Designing a minibinder against tRNA (guanine-N(7)-)-methyltransferase

The target was tRNA (guanine-N(7)-)-methyltransferase from the Bacteroidota/Chlorobiota group.

Target sequence: MGKNKLGRFAENLTFEHVVQPTFTELTQNGLALRGRWNTDFFKRDAPLVLELGCGGGEYTVGLAQLQPEKNYIGVDIKGARIWRGAKTAKELGLHNVGFLRTHVDHILRCFGPQEVSEIWLTFSDPQIGKARKRLTSPLFLARYKEILKPGGLIHLKTDSPLLYEYTLEQIAEHKLPIHEQSDNVYTDLVHRVPPQEQAVLNIRTYYERMWLEEGRTIHYVRFGM

Starting binder sequence: SKEEFEDRLDYYLSMVEYDKERYEELGGSPAVKEDFFVFYNSIPEEYREYIEESYAEFVEKMS

The two are predicted to dock like this:
Amino acid sequence: MGKNKLGRFAENLTFEHVVQPTFTELTQNGLALRGRWNTDFFKRDAPLVLELGCGGGEYTVGLAQLQPEKNYIGVDIKGARIWRGAKTAKELGLHNVGFLRTHVDHILRCFGPQEVSEIWLTFSDPQIGKARKRLTSPLFLARYKEILKPGGLIHLKTDSPLLYEYTLEQIAEHKLPIHEQSDNVYTDLVHRVPPQEQAVLNIRTYYERMWLEEGRTIHYVRFGM
Amino acid sequence: SKEEFEDRLDYYLSMVEYDKERYEELGGSPAVKEDFFVFYNSIPEEYREYIEESYAEFVEKMS
């Protein structure tokens, strides 16, 4: 436990845009904000967008800057990651972004039916050998169907060919509509989409820069339920 | 099944690690300990042996 880690956790408690529910709260009553994110947290009616496994918040914050007409929640279990995203959002004066510190298995206890417009899965763990835990597994797809609005979108952006191919298989097995797909974001997709979409796809995390320097291909698929 | 057991165990281990981080952040306040006991007592006995293999020192500290 380093000094910087403890300082970051203490600072997280002071951020109004960070929500850190207890196990008791979630399992007994569900999050008080469930179904009420727009009214009680953002105080603005706008499309609600989640990033699951937001890490340091680069994508959550980047999306909020590029699309200020939407409300964004970055979800991650690690306090240090939440701290980085929350601090960046505060320094930039953003009011359309928040962070939820919880286990991703709790999303039905945190978000109400049809409350969410879009879900971003950015560089999520491919869960080698543990397909059931992938964020595009049948279990998670069923959860997304409950919280997504009709016509809601799921975005996968990944450096893992295993997760990309698995997700395409799940889309096909569940007969879900594909709205966009590319085997290589930076050599194909960014060159054939409108400028606003190019800006979104060009949001880069620290780890993504490392993967690209290693020669890894970045895959993308956008699909519905 | 064996896969379902492993999935549930991984969830419980993740939540113990989350509670350990919270304990370190908050200094082990009575409220943090109370919330941990609600969680820990909800865990079926068949999982607790495995949790204690990785977190015995922490579980003892919370007691």

Every structure and binding outcome described here was predicted by computer rather than measured.

The first candidate was D to G at position 10, in the binder's first helix, where the aspartate formed salt bridges with target K130 and K133. Computed binding went down, and D10 stayed. Glycine made no consistent contact, so the loss probably reflected the missing charge pairs, perhaps along with glycine's tendency to loosen a helix.

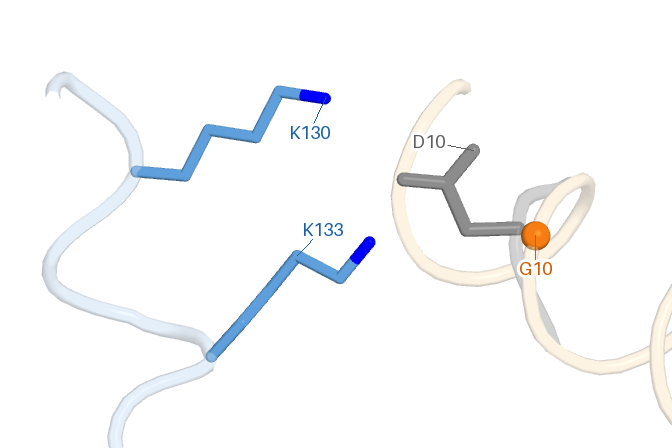
D to G at position 10 near target K130 and K133, with the old side chain gray, the new one orange and target residues blue. In every panel, a dashed line is a polar contact in that particular model; the description keeps to bonds found in a majority of the models.

Next came Y to K at position 11. This tyrosine rested against target H103, D105 and H106 and hydrogen bonded to H106. The replacement was computed to be strongly unfavorable and was dropped. The binder could no longer be placed reliably on the target, suggesting that a flexible, charged chain was a poor substitute for the ring and its hydroxyl.

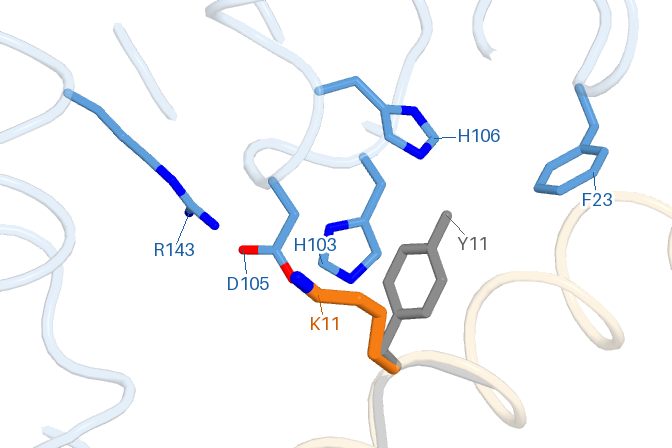
Y to K at position 11, overlaid on the earlier design's pose, with target F23, H103, D105, H106 and R143.

Another candidate combined E to D at position 17 with R to W at position 22, both in the first helix. Binder E17 only grazed target K78, while binder R22 hydrogen bonded to target Q20 and sat near the like charge of target R101. Computed binding went down sharply, and neither replacement was kept. No trustworthy bound arrangement emerged. A bulky tryptophan may have fitted badly, but the two effects could not be separated.

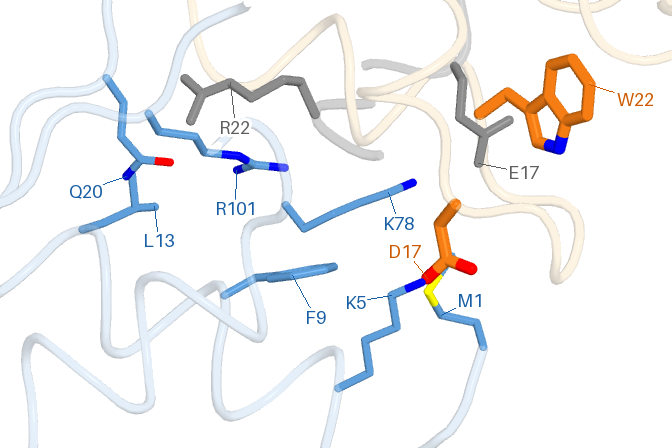
E to D at position 17 and R to W at position 22, overlaid on the earlier pose, with target residues including Q20, K78 and R101.

Y to F at position 18 altered a residue that lay against target I77 and R101 and hydrogen bonded to the backbone of target P21. Computed binding was essentially unchanged, so the tyrosine stayed. Phenylalanine preserved the packing without the hydrogen bond, which suggested that the hydroxyl contributed little here.

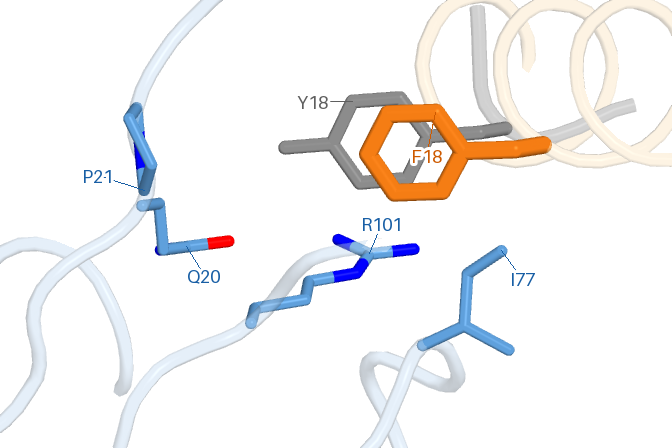
Y to F at position 18, with target Q20, P21, I77 and R101.

In the second helix, E to A at position 34 replaced a glutamate that had no consistent contact with the target. Computed binding went up, making this the best design so far. Alanine made no steady contact either, although neighboring binder D35 now packed against target F23. The benefit may have been indirect, since alanine favors helices and could have steadied this segment.

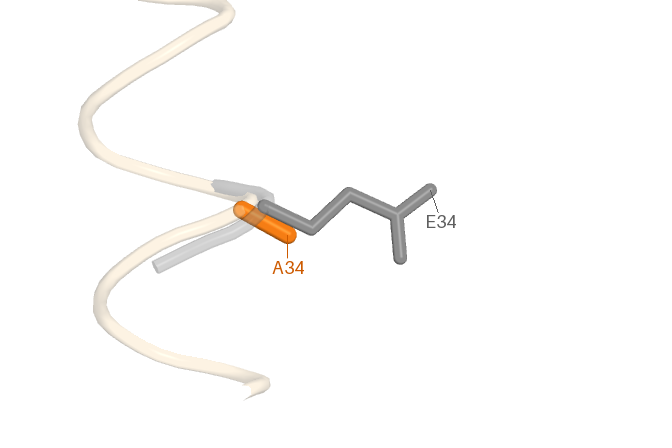
E to A at position 34, with no target residue close enough to show.

With A34 in place, the next candidate was E to F at position 25, in the first helix. The glutamate touched target F9 and formed a salt bridge with target R101. This was computed to be unfavorable and was set aside. Phenylalanine reached target F9, A10 and L13, and binder E21 gained a salt bridge to target K5. However, position 25 lost its own bridge, and the hydrogen bonds from binder E21 to the target G79 backbone and from binder R22 to target Q20 disappeared. The new contacts apparently did not repay those losses.

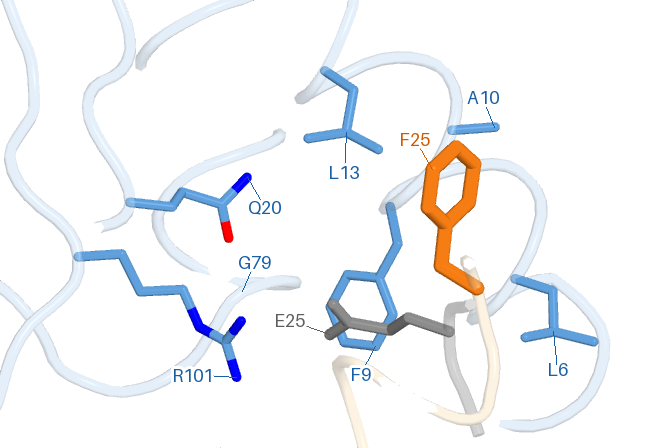
E to F at position 25, with target residues including F9, A10, L13 and R101.

E to D at position 25 shortened that same glutamate, which lay between target F9 and R101, while keeping its charge. Computed binding went down a long way, and E25 remained. Aspartate retained both contacts, yet the same hydrogen bonds from binder E21 and R22 were lost. Charge alone seemed insufficient, and the shorter reach may have shifted how the helix sat.

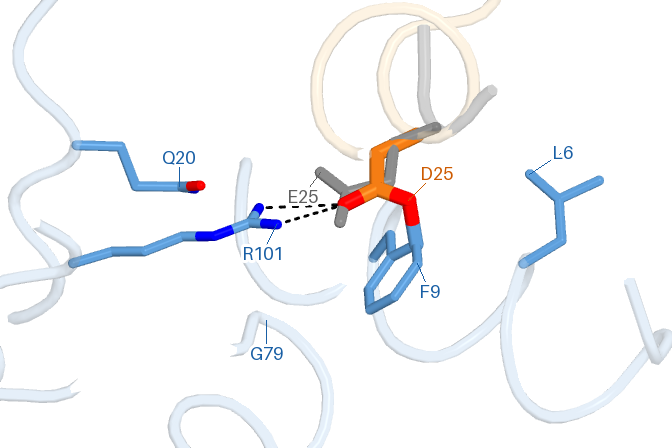
E to D at position 25, with target L6, F9, Q20, G79 and R101.

Y to G at position 11 removed the side chain that met target H103, D105 and H106. The result was a large drop in computed binding, so Y11 was retained. As with lysine, the binder's placement became uncertain, consistent with this tyrosine serving as an anchor.

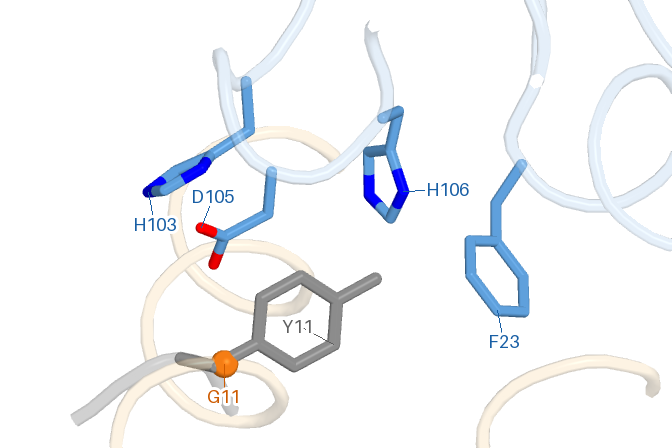
Y to G at position 11, with target F23, H103, D105 and H106.

One helical turn along, S to E at position 14 replaced a serine that only brushed target I77 and H103. It was computed to be favorable and joined A34 in the best design so far. Glutamate hydrogen bonded to target H103 and formed a salt bridge with target K133. Its length and negative charge probably let it engage partners that serine could not.

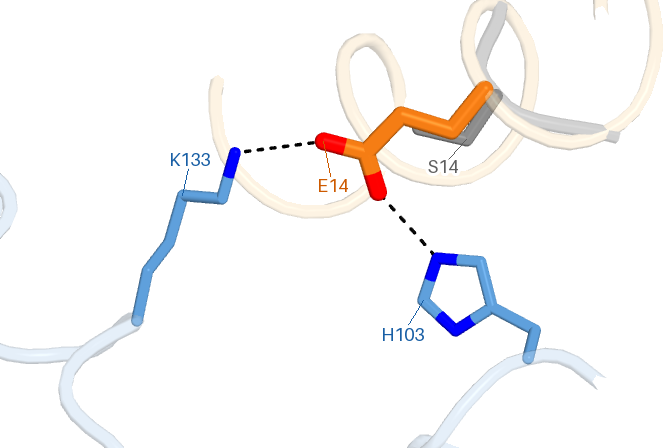
S to E at position 14, with target H103 and K133.

The following candidate carried F to R at position 39, in the second helix, where the binder's ring leaned on target F23. Computed binding went down steeply, and the replacement was discarded. Arginine still touched target F23, but binder D35 lost its packing against target T22. A charged side chain was probably a poor partner for this aromatic surface.

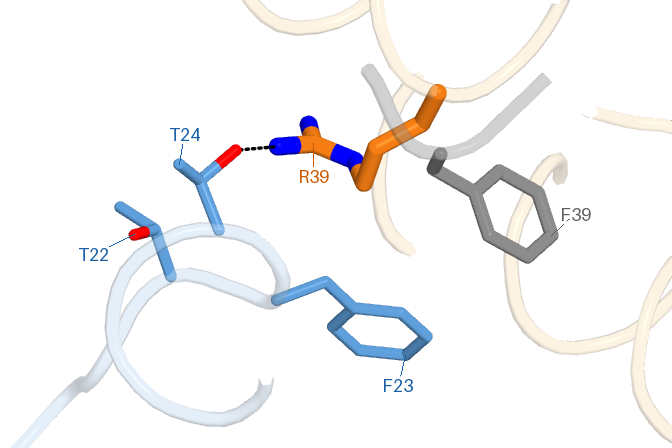
F to R at position 39, with target T22, F23 and T24.

Y to F at position 11 took just the hydroxyl from the tyrosine that contacted target H103, D105 and H106. This was computed to be highly unfavorable, and tyrosine stayed. Phenylalanine packed against the same residues but could not hydrogen bond to target H106. That bond therefore seemed important, in contrast to binder position 18, where the identical replacement had made little difference.

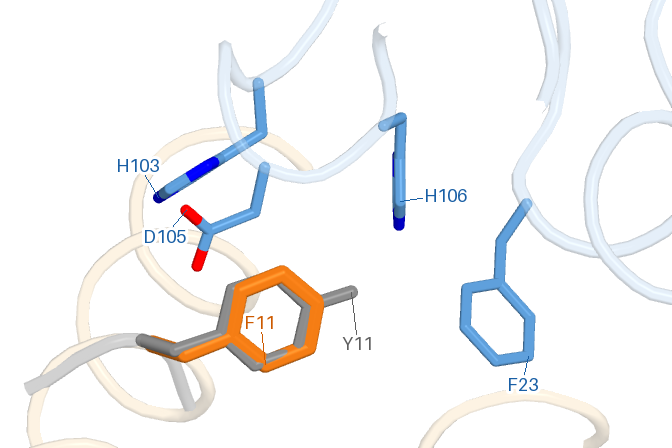
Y to F at position 11, with target F23, H103, D105 and H106.

E to M at position 25 put a flexible, uncharged chain where glutamate had met target F9 and R101. Computed binding went down markedly, so it was not adopted. Methionine contacted target F9 and L13 without the salt bridge, and binder D35 lost its packing and backbone hydrogen bond with target F23. Taken with phenylalanine and aspartate, this suggested that the position needed both glutamate's charge and its length.

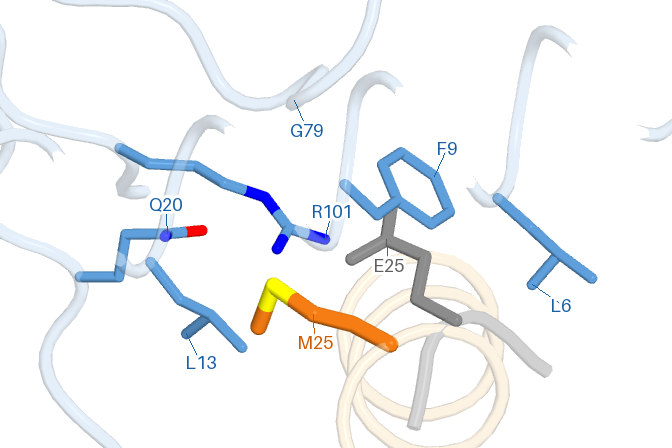
E to M at position 25, with target residues including F9, L13 and R101.

V to A at position 38 trimmed a second-helix valine that sat against target F23. Computed binding held about level, and the valine was kept. Alanine only skimmed target F23 and T24, while binder E21 gained contact with target F9 and binder E24 paired with target K5. Either the valine contributed little or those gains offset its loss.

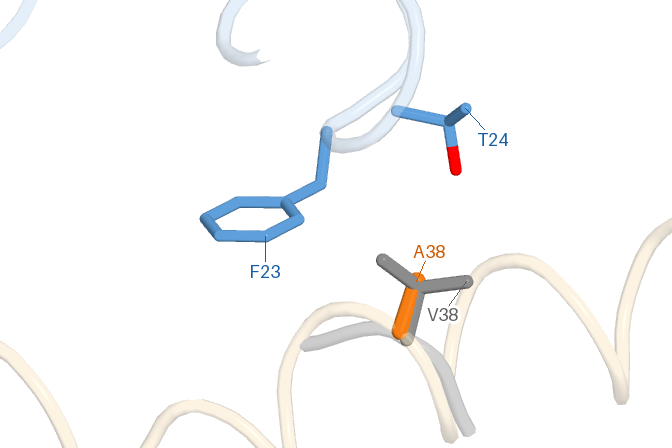
V to A at position 38, with target F23 and T24.

Next door, F to V at position 39 exchanged the ring touching target F23 for a small branched side chain. The exchange was computed to be very unfavorable and was abandoned. Valine still reached target F23, but packing was lost between binder D10 and target K133, and between binder Y11 and target H106. The smaller residue may have let the whole binder settle differently.

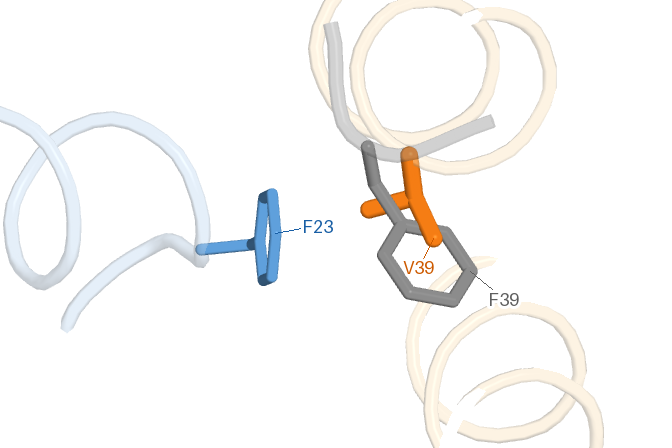
F to V at position 39, with target F23.

F to Y at position 39 added a hydroxyl to that same ring beside target F23. Computed binding went down substantially, leaving F39 in place. Tyrosine maintained the contact, while binder D10 again lost its packing against target K133. The contacts did not readily explain so large a loss, although arginine, valine and tyrosine together suggested a preference for an entirely nonpolar ring.

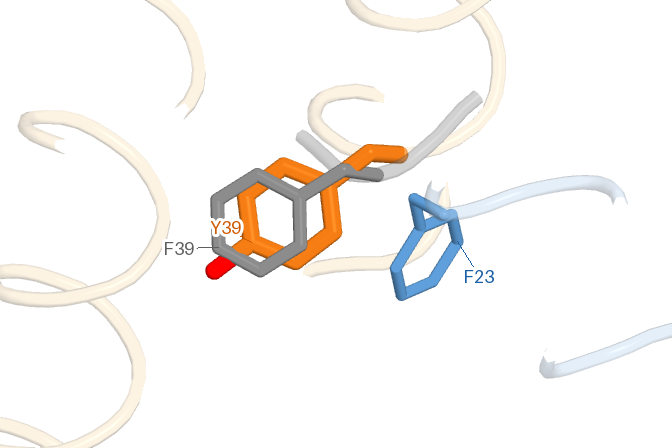
F to Y at position 39, with target F23.

A further candidate paired D to F at position 19, in the first helix, with K to L at position 61, in the third. Neither original residue contacted the target consistently. Computed binding went up, and both entered the best design so far. Binder F19 lightly touched target F23, while binder L61 made no steady contact. Elsewhere, binder E4, E21 and V38 gained packing against target R132, F9 and T24, respectively. The pair may have improved the binder's fold or seating, but neither replacement could be credited alone.

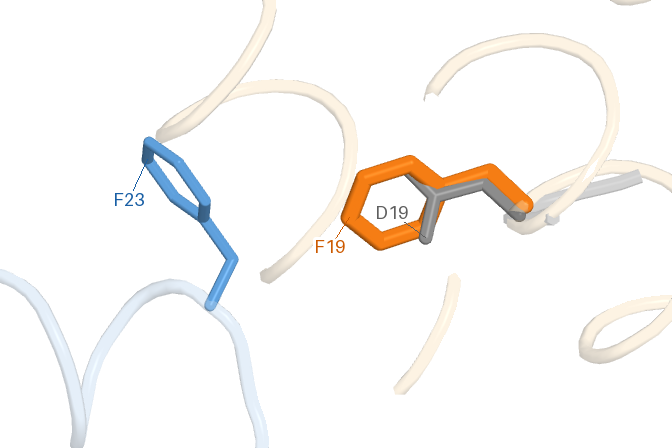
D to F at position 19, with target F23.

E to K at position 53 reversed the charge of a third-helix residue with no regular target contact. The replacement was computed to be roughly neutral and was not carried forward. Lysine also found no partner on the target, which probably explained the indifference.

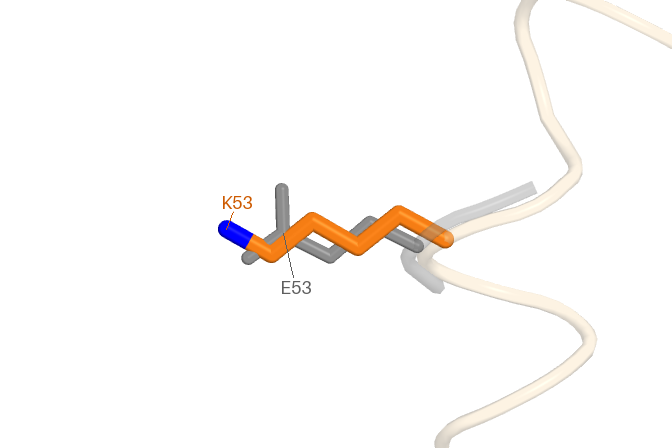
E to K at position 53, with no target residue close enough to show.

Y to K at position 11 was then combined with Y to M at position 18. The former tyrosine contacted target H103, D105 and H106, and the latter target I77 and R101. Computed binding went down heavily, and the pair was rejected. Lysine still touched target H103 and D105 but lost H106, while methionine kept only target I77. The lysine had been damaging alone in the starting design and could plausibly account for the drop, leaving methionine's effect unknown.

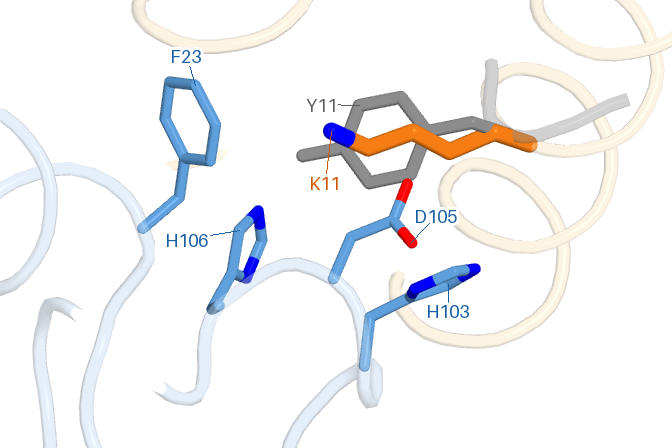
Y to K at position 11, with target F23, H103, D105 and H106.

The best design overall carried S to E at position 14, D to F at position 19, E to A at position 34 and K to L at position 61. Its computed binding was far above that of the starting design, and its interface was predicted with confidence.

Final binder sequence: SKEEFEDRLDYYLEMVEYFKERYEELGGSPAVKADFFVFYNSIPEEYREYIEESYAEFVELMS

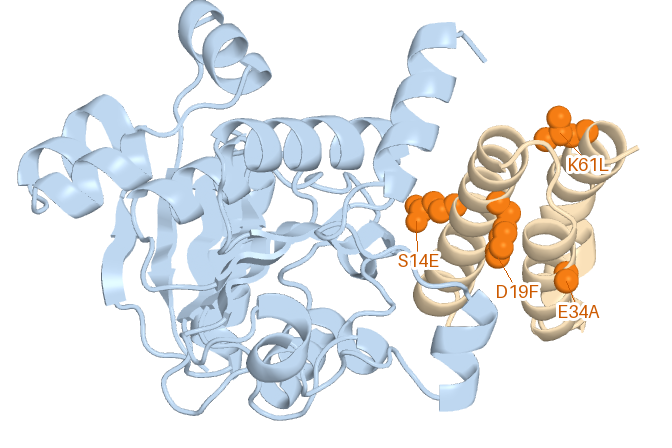
The final complex, with the target pale blue, the binder pale orange and side chains that differ from the start as orange spheres.

The predictions favored a first helix that presented acidic side chains to the target's basic residues. Binder E4 and D7 paired with target R132, binder D10 with target K130 and K133, binder E14 with target K133, and binder E21 and E25 with target R101. Of these, positions 10, 14 and 25 were tested directly, with aspartate preferred at 10 and glutamate at the others. Binder position 11 called for tyrosine, apparently for both its ring and its hydrogen bond to target H106, whereas position 18 accepted tyrosine or phenylalanine.

On the second helix, the predictions favored phenylalanine at binder position 39 against target F23, with binder D35 hydrogen bonding nearby and either valine or alanine at 38. Away from the main contacts, they favored alanine at 34 and the binder pair F19 and L61. The replacements to avoid were glycine at 10, lysine, glycine or phenylalanine at 11, a shorter or nonpolar side chain at 25, and a smaller or more polar one at 39. At positions 11, 25 and 39, even the most conservative replacement carried a large cost in computed binding.